# Substitutions in a minibinder against a bacterial nucleotidyl transferase domain protein

The surface covered by this 94-residue helical binder belonged to a bacterial polymerase nucleotidyl transferase domain-containing protein. It comprised a helix with exposed hydrophobic side chains, a neighboring strand, and the loops and helical turns beyond that strand, with charged groups scattered among them.

Target sequence: MVRDQLIKTLNQHRTELMQEYGVKSLALFGSVARGDERDGSDVDLLVEFDDRPVGLFHLMATEQRIRDLLGAAKVDLVLRRAVIEELREPIFREAVDVFSTEEMEVSRPSHDGSD

Starting binder sequence: QSAVDVLREFFEDFYLGESPAVSVEDYDDDEQELIRELKEEMIEEGLSRRAAYDRFMRFLRKLKRKVKDPKIKEALQELIDFVERKEKYLVPRQ

Co-folded model of the target and the binder:
Amino acid sequence: MVRDQLIKTLNQHRTELMQEYGVKSLALFGSVARGDERDGSDVDLLVEFDDRPVGLFHLMATEQRIRDLLGAAKVDLVLRRAVIEELREPIFREAVDVFSTEEMEVSRPSHDGSD
Amino acid sequence: QSAVDVLREFFEDFYLGESPAVSVEDYDDDEQELIRELKEEMIEEGLSRRAAYDRFMRFLRKLKRKVKDPKIKEALQELIDFVERKEKYLVPRQ
Repeated sequence: MVRDQLIKTLNQHRTELMQEYGVKSLALFGSVARGDERDGSDVDLLVEFDDRPVGLFHLMATEQRIRDLLGAAKVDLVLRRAVIEELREPIFREAVDVFSTEEMEVSRPSHDGSD
Repeated sequence: QSAVDVLREFFEDFYLGESPAVSVEDYDDDEQELIRELKEEMIEEGLSRRAAYDRFMRFLRKLKRKVKDPKIKEALQELIDFVERKEKYLVPRQ
């Protein structure tokens, strides 16, 4: 329920996040993604930005905007590429997609059944 | 990817970023010396993520102590807090 509500809220604002903040993809991880969150749990998010230059201050601004959108004080926005190697497999395994640019691309007709 | 790449990008954004970046020339002489010291320390080859993190945090705390403008002090504290929250994802545990 918390997870689904967060995904819904973030998707309601995805055009802003993609166009104004350059967010290419967003995914939940941590206790909220697993469904075992408690009071005071962080909302942990993995982010990828498009190819524009993105650094520390941009990450901070995006995190603050997401806090504002969710009304949540404990949001951790984590660059996917910054995650240290020993944490990548456990984090990426539990991650639940919120949106990505690939999901917004024009759908192809399903006439080609070759896989 | 080297352990320093993301933290070096954070440092470069600190003084070259688009907003609310402050040019190095906007800092006083003592503050500029601290920034130059960090720059030299962060280009070291083979620098571990732990070492890069510790150097960046030491720099931010030193700079906060020297800066006179209370708005900049507060911004530096927010930056310190932000980077500290990322530590568990950026650097190995002790």

The binder's first and fourth helices lay against Leu56, Phe57 and Met60 of the target helix, while its C-terminal end reached target Val78, Ala82 and Ile84. Every structure and every verdict on binding came from prediction, not measurement. Each design was made from, and compared with, the best design so far, called the template.

## Design 1: p.Leu90Tyr

Given p.Leu90Tyr, binding was expected to improve. At the end of the binder's fourth helix, leucine had rested against target Ala82. Tyrosine kept that contact, extended to target Val78 and Leu79, and hydrogen-bonded to the Leu79 backbone. A longer ring with a polar tip probably suited a strand that offered both hydrophobic side chains and accessible backbone. This design became the template.

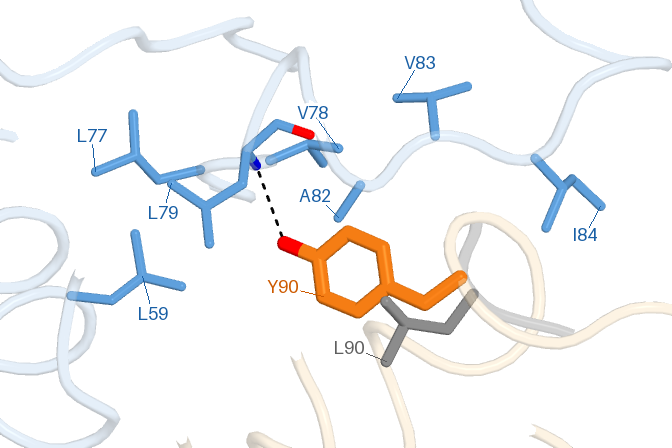
The p.Leu90Tyr site, with the old side chain in gray, the new one in orange, and target residues including Val78, Leu79 and Ala82 in blue. Here and below, any dashes link polar atoms that lie close in one sampled model; the discussion ignores those that don't recur across predictions.

## Design 2: p.Val6Gln/p.Phe10Met/p.Arg49Phe

Once the binder acquired p.Val6Gln/p.Phe10Met/p.Arg49Phe, the complex was predicted to be far less stable. In the first helix, Gln6 lost valine's packing against target Ala82, and Met10 retained only Leu56 from a target patch that had included Gly55, Leu59 and Leu79. In the third helix, Phe49 gave up arginine's hydrogen bond to the target Ala82 backbone. Thinner hydrophobic packing was a plausible cause, although no substitution was tested alone.

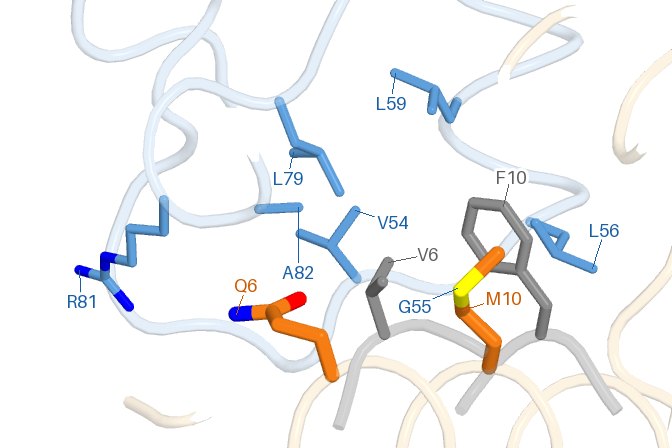
The p.Phe10Met and p.Val6Gln sites beside target Leu56, Leu59, Leu79 and Ala82.

## Design 3: p.Asp28Ser

The binder was changed by p.Asp28Ser, with no net effect on predicted binding. Neither aspartate nor serine at this loop position made lasting contact with the target, which probably explained the indifference. The template was retained.

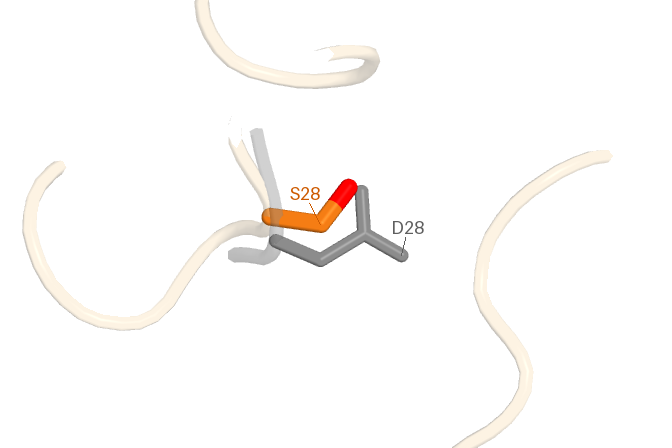
The p.Asp28Ser site, with no target residue near enough to be drawn.

## Design 4: p.Glu9Arg

For p.Glu9Arg, the prediction was a probable impairment of binding. Glu9, in the binder's first helix, had lain against target Pro53 and formed a salt bridge with target Arg81. Arginine only grazed the target from Pro53 to Gly55. Reversing the charge removed the ion pair, the likeliest source of the loss.

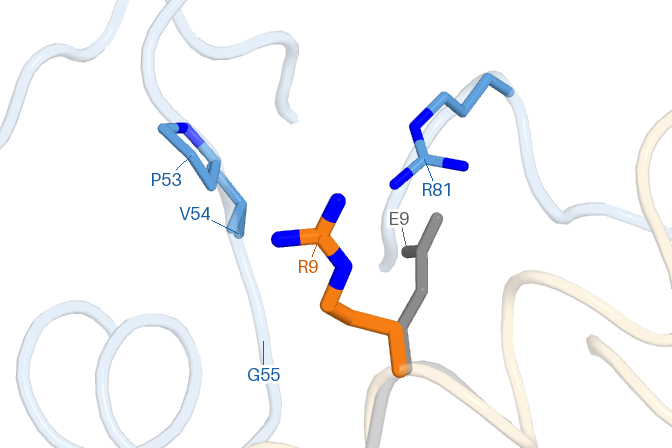
The p.Glu9Arg site with target Pro53, Val54, Gly55 and Arg81.

## Design 5: p.Phe14Pro/p.Phe56Met/p.Arg85Glu

When placed in the template, p.Phe14Pro/p.Phe56Met/p.Arg85Glu left computed binding about where it was. Binder Phe14 and Phe56 had only brushed the target. Arg85, in the fourth helix, had formed salt bridges with target Glu63 and Asp76, where glutamate now set like charges together.

The binder shifted, bringing its Val4 onto target Phe57, Met60 and Ala61 while its Val6, Glu9 and Phe10 lost contacts. The new packing may have offset the losses, so the result said little about the original pose. The substitutions were not kept.

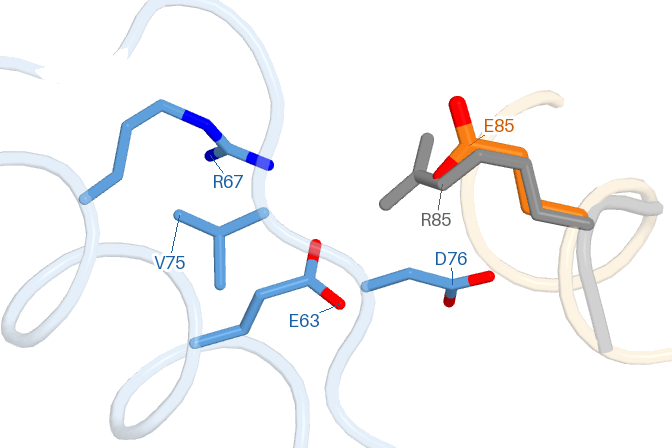
The p.Arg85Glu site near target Glu63, Arg67 and Asp76.

## Design 6: p.Leu79Ile/p.Lys86Tyr/p.Arg93Ile

Given p.Leu79Ile/p.Lys86Tyr/p.Arg93Ile, expected binding was diminished. In the binder's fourth helix, Tyr86 kept lysine's hydrogen bond to the target Leu77 backbone, but replaced its salt bridges to target Glu63 and Asp76 with hydrogen bonding and packing. Binder Ile79 exchanged target Leu56 for Phe57, and Ile93 in the tail lost a faint contact with target Glu86. Removing a positive charge from an acidic patch may have been costly, though this was not isolated.

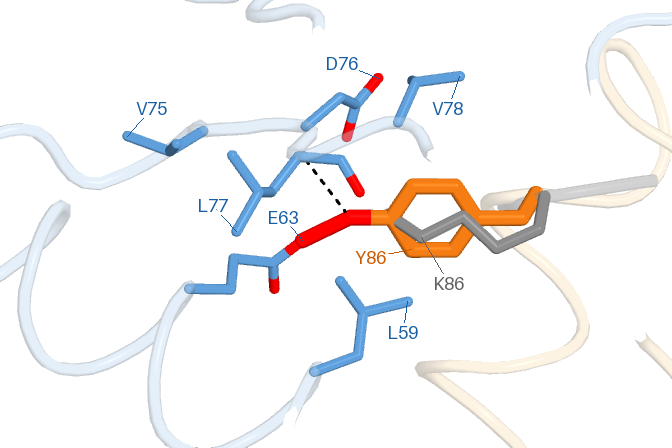
The p.Lys86Tyr site beside target Glu63, Asp76, Leu77 and Val78.

## Design 7: p.Pro92Asp

With p.Pro92Asp in the binder, the modelled complex was less stable. Proline in the C-terminal tail had rested on target Ile84. Aspartate lost that packing and brought a negative charge near target Glu86, and either effect could have contributed.

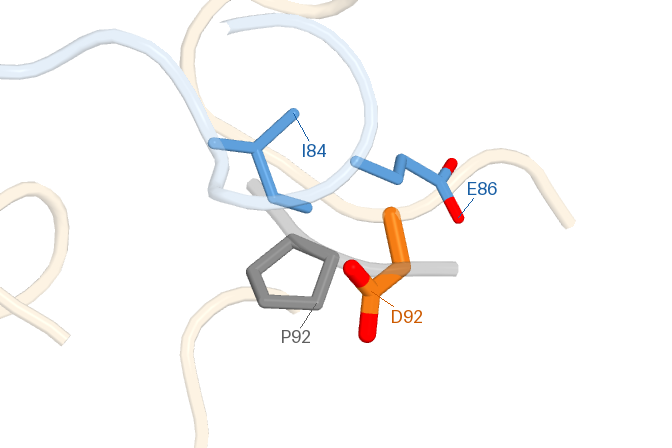
The p.Pro92Asp site with target Ile84 and Glu86.

## Design 8: p.Glu9Arg/p.Phe82Leu/p.Pro92Ile

The binder was changed by p.Glu9Arg/p.Phe82Leu/p.Pro92Ile, and a large predicted impairment followed. It could not be placed reliably on the target, so its new contacts were unknown. Binder Arg9 had already been unfavorable alone. Shrinking Phe82, which had reached from the fourth helix across target Leu56, Leu59, Met60 and Glu63, may have added to the damage, as may replacing the tail proline.

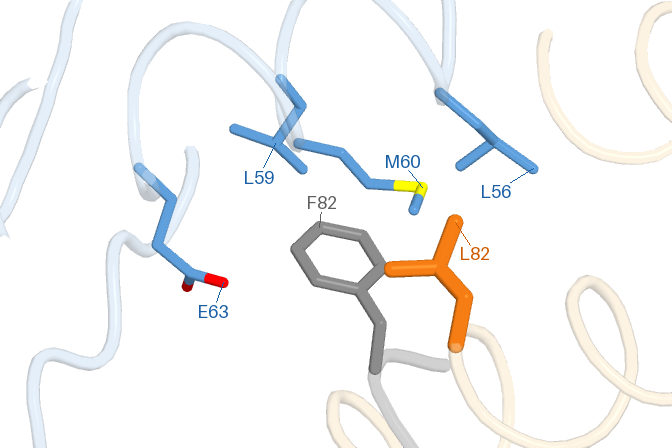
The p.Phe82Leu site with target Leu56, Leu59, Met60 and Glu63.

## Design 9: p.Phe82Gln

For p.Phe82Gln, the computed verdict was a severe impairment. Where the binder's phenyl ring had covered the hydrophobic face of the target helix, glutamine made only glancing contact with target Met60, Glu63 and Arg67. As a single substitution, this pointed to nonpolar packing at binder position 82 as a major support of the interface.

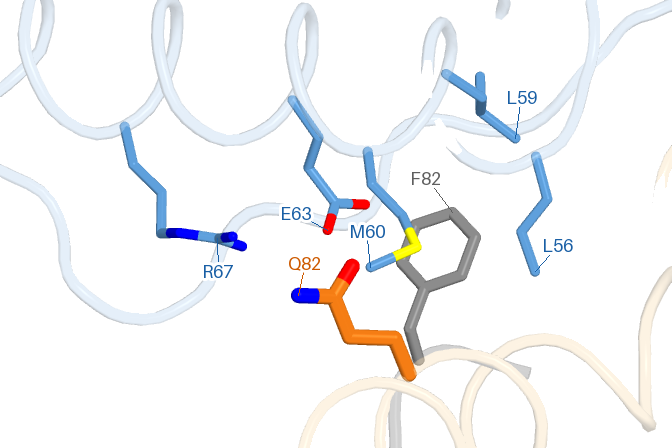
The p.Phe82Gln site facing target Leu56, Leu59, Met60, Glu63 and Arg67.

## Design 10: p.Asp13Glu/p.Arg49Lys/p.Arg93Asn

Introduced into the template, p.Asp13Glu/p.Arg49Lys/p.Arg93Asn shifted predicted binding sharply for the worse. Asp13, in the binder's first helix, had hydrogen-bonded to the backbone of target Leu56 and Phe57, apparently capping the start of the target helix. Glutamate, longer by a methylene group, scarcely met target Gly55. Binder Lys49 and Asn93 made no persistent contacts. The lost cap was the leading suspect, since such bonds depend on exact reach as well as charge.

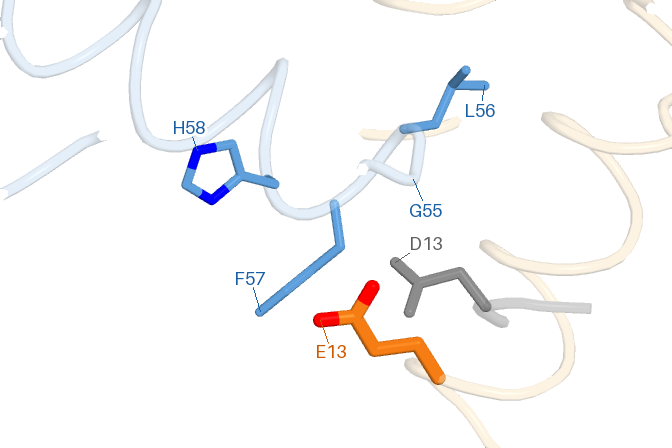
The p.Asp13Glu site beside target Gly55, Leu56, Phe57 and His58.

## Design 11: p.Arg49Met/p.Tyr89Arg/p.Arg93Tyr

Given p.Arg49Met/p.Tyr89Arg/p.Arg93Tyr, binding was expected to be greatly diminished. No dependable arrangement of the complex emerged, leaving only the old contacts as evidence. Tyr89, in the binder's fourth helix, had nestled among target Phe29, Val78 and Ile91. A charged arginine would plausibly fit that hydrophobic pocket poorly, although the other substitutions could have shared the blame.

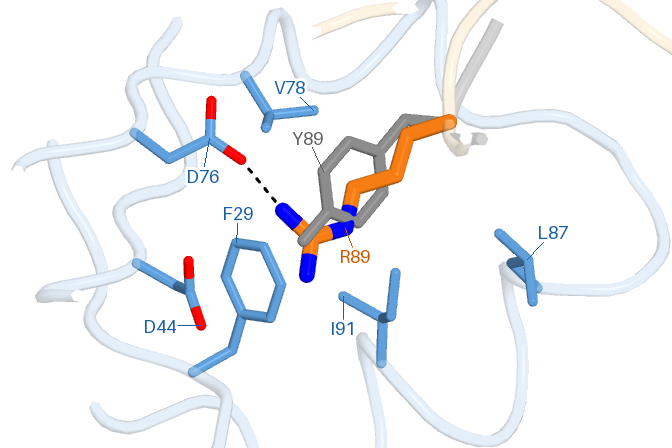
The p.Tyr89Arg site among target Phe29, Val78, Leu87 and Ile91.

## Design 12: p.Glu9Gly/p.Phe82Tyr/p.Lys88Pro

After the binder acquired p.Glu9Gly/p.Phe82Tyr/p.Lys88Pro, the complex was predicted to be much less stable. Binder Gly9 lost the salt bridge to target Arg81, and binder Tyr82 held target Leu56 and Met60 but released Leu59 and Glu63. Binder Pro88, like the lysine before it, only skimmed the target. The pose moved, and binder Val6 and Phe10 lost packing. Glycine and proline both tend to destabilize helices, which may have compounded these losses.

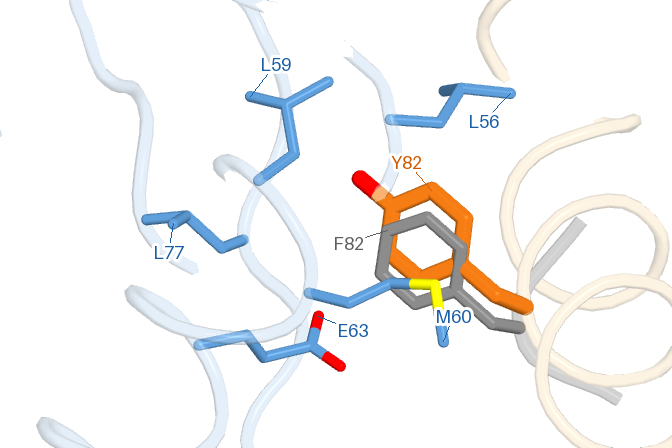
The p.Phe82Tyr site near target Leu56, Leu59, Met60 and Glu63.

## Design 13: p.Glu9Asn/p.Arg49Gln/p.Arg93Ser

The binder was altered by p.Glu9Asn/p.Arg49Gln/p.Arg93Ser, and modelled binding was impaired. Its Asn9 no longer engaged target Pro53 or Arg81, and its Gln49 lost the hydrogen bond to target Ala82. Ser93 in the tail remained marginal. Together with Design 4, this suggested that merely losing the acid at binder position 9 could be harmful.

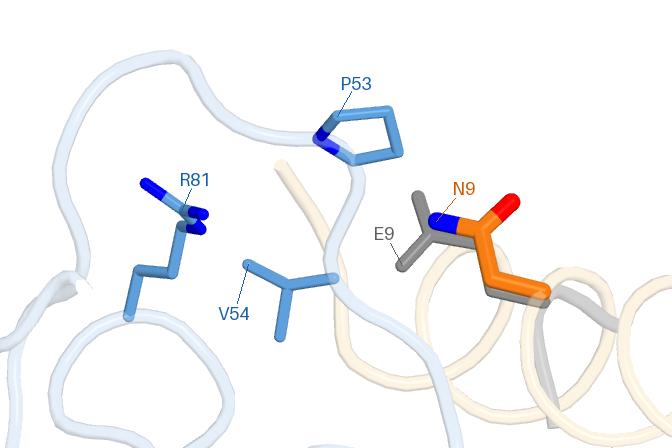
The p.Glu9Asn site with target Pro53, Val54 and Arg81.

## Design 14: p.Phe10Tyr/p.Lys88Phe/p.Tyr90Thr

For p.Phe10Tyr/p.Lys88Phe/p.Tyr90Thr, the prediction was a probable weakening of binding. Binder Thr90 reached only target Ala82, surrendering the strand contacts gained in Design 1, and binder Tyr10 lost target Leu59 and Leu79. New packing between binder Phe88 and target Leu87 was apparently too little to compensate.

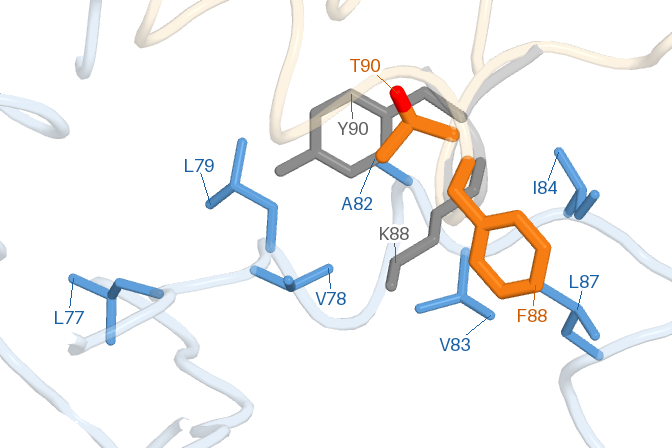
The p.Tyr90Thr and p.Lys88Phe sites beside target Val78, Leu79, Ala82 and Leu87.

## Design 15: p.Tyr89Ile

Placed in the template, p.Tyr89Ile caused a large unfavorable shift in computed binding. Isoleucine preserved the main-chain hydrogen bond with target Ile84 and the packing against target Phe29 and Val78, but met Val83 instead of Ile91. Binder Arg85 also lost its salt bridge to target Asp76. Hydrophobicity alone seemed insufficient here, and the pocket probably called for the length and flat shape of a ring.

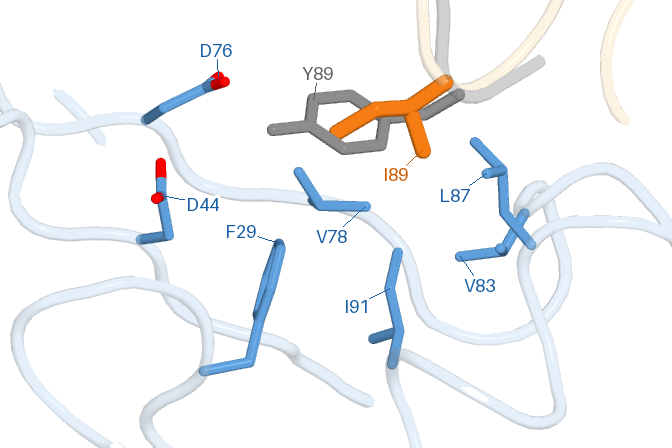
The p.Tyr89Ile site among target Phe29, Val78, Val83 and Ile91.

## Design 16: p.Asp13Ser/p.Phe82Met/p.Tyr89Phe

Given p.Asp13Ser/p.Phe82Met/p.Tyr89Phe, far weaker binding was expected. In the binder, Phe89 reproduced tyrosine's contacts and Met82 kept most of phenylalanine's, missing target Glu63, whereas Ser13 lost its hold on the target altogether. As in Design 10, suspicion fell on the missing helix cap, although retained contacts did not prove the other substitutions harmless.

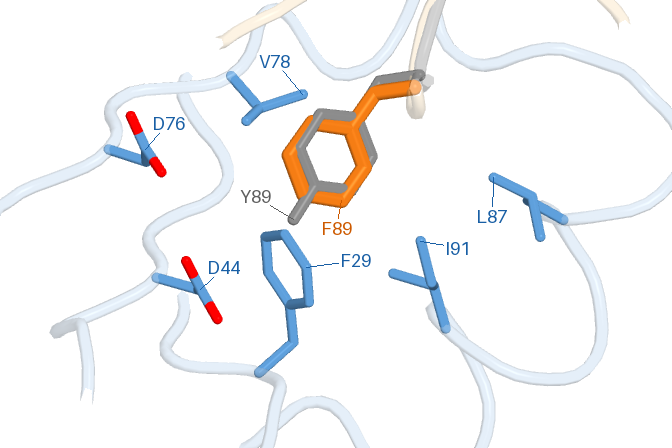
The p.Tyr89Phe site with target Phe29, Val78 and Ile91.

## Design 17: p.Asp28Ser/p.Gln32Arg/p.Leu79Ile

Once the binder acquired p.Asp28Ser/p.Gln32Arg/p.Leu79Ile, the complex was predicted to be more stable. Ile79, in the fourth helix, stayed against target Met60 and moved from target Leu56 to Phe57, perhaps a better fit for its branched shape. Binder Ser28, neutral alone, and Arg32, in the second helix, had no lasting target contact.

The contacts did not settle the credit. Binder Ile79 had also appeared in the unfavorable Design 6, where its companions may have masked a benefit, and Arg32 could have acted indirectly. All three substitutions passed into the new template.

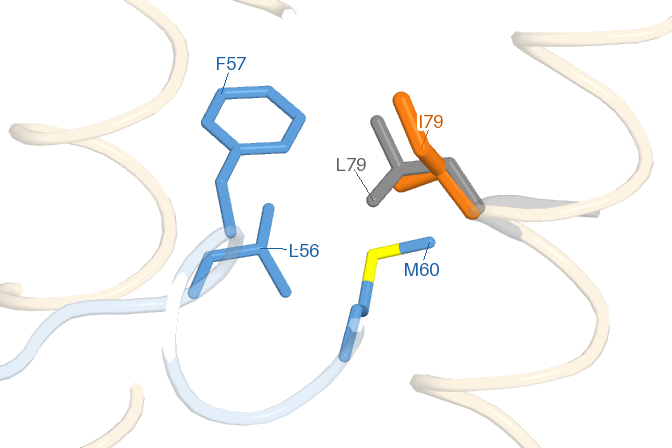
The p.Leu79Ile site beside target Leu56, Phe57 and Met60.

## Design 18: p.Ser19Glu/p.Arg49Val/p.Ile72Lys

The binder was changed by p.Ser19Glu/p.Arg49Val/p.Ile72Lys, and predicted binding showed no net change. Glu19, in a binder loop, lay against target Phe57 as serine had, and binder position 72 remained out of contact. Binder Val49 lost the hydrogen bond to target Ala82 without evident cost. Unless another substitution compensated, that bond was dispensable, and its loss was an unlikely main cause of the earlier setbacks. The template was retained.

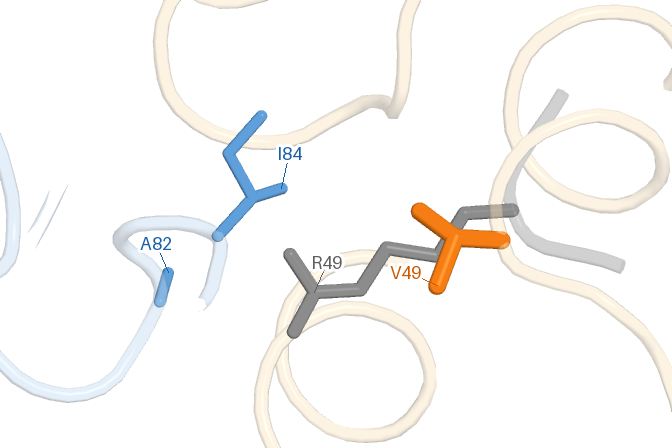
The p.Arg49Val site with target Ala82 and Ile84.

## The resulting binder: p.Asp28Ser/p.Gln32Arg/p.Leu79Ile/p.Leu90Tyr

Design 17 was the best overall. Its interface was modelled with confidence, and its predicted binding was far better than that of the starting binder.

Final binder sequence: QSAVDVLREFFEDFYLGESPAVSVEDYSDDERELIRELKEEMIEEGLSRRAAYDRFMRFLRKLKRKVKDPKIKEALQEIIDFVERKEKYYVPRQ

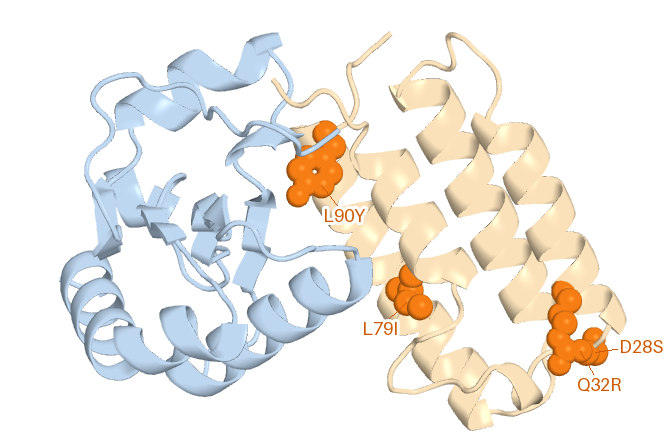
The whole final complex, with the target in pale blue, the binder in pale orange, and side chains that differ from the start as orange spheres.

The predictions favored aromatic side chains along the binder's fourth helix: Phe82 against target Leu56, Leu59 and Met60, Tyr89 in the pocket of target Phe29, Val78 and Ile91, and Tyr90 reaching the target Leu79 backbone. Binder Pro92 added nonpolar packing, as did Val6, Phe10 and Ile79, although these last were varied only in combinations.

Among polar groups, the predictions favored a short aspartate at binder position 13 to cap the target helix, and a glutamate at position 9 opposite target Arg81. Binder Lys86 appeared to suit target Glu63 and Asp76, while the case for binder Arg49 and Arg85 was weaker. They disfavored smaller or more polar replacements for the interface rings, a change of length at the cap, loss of the acid facing target Arg81, and a negative charge in the tail beside target Glu86.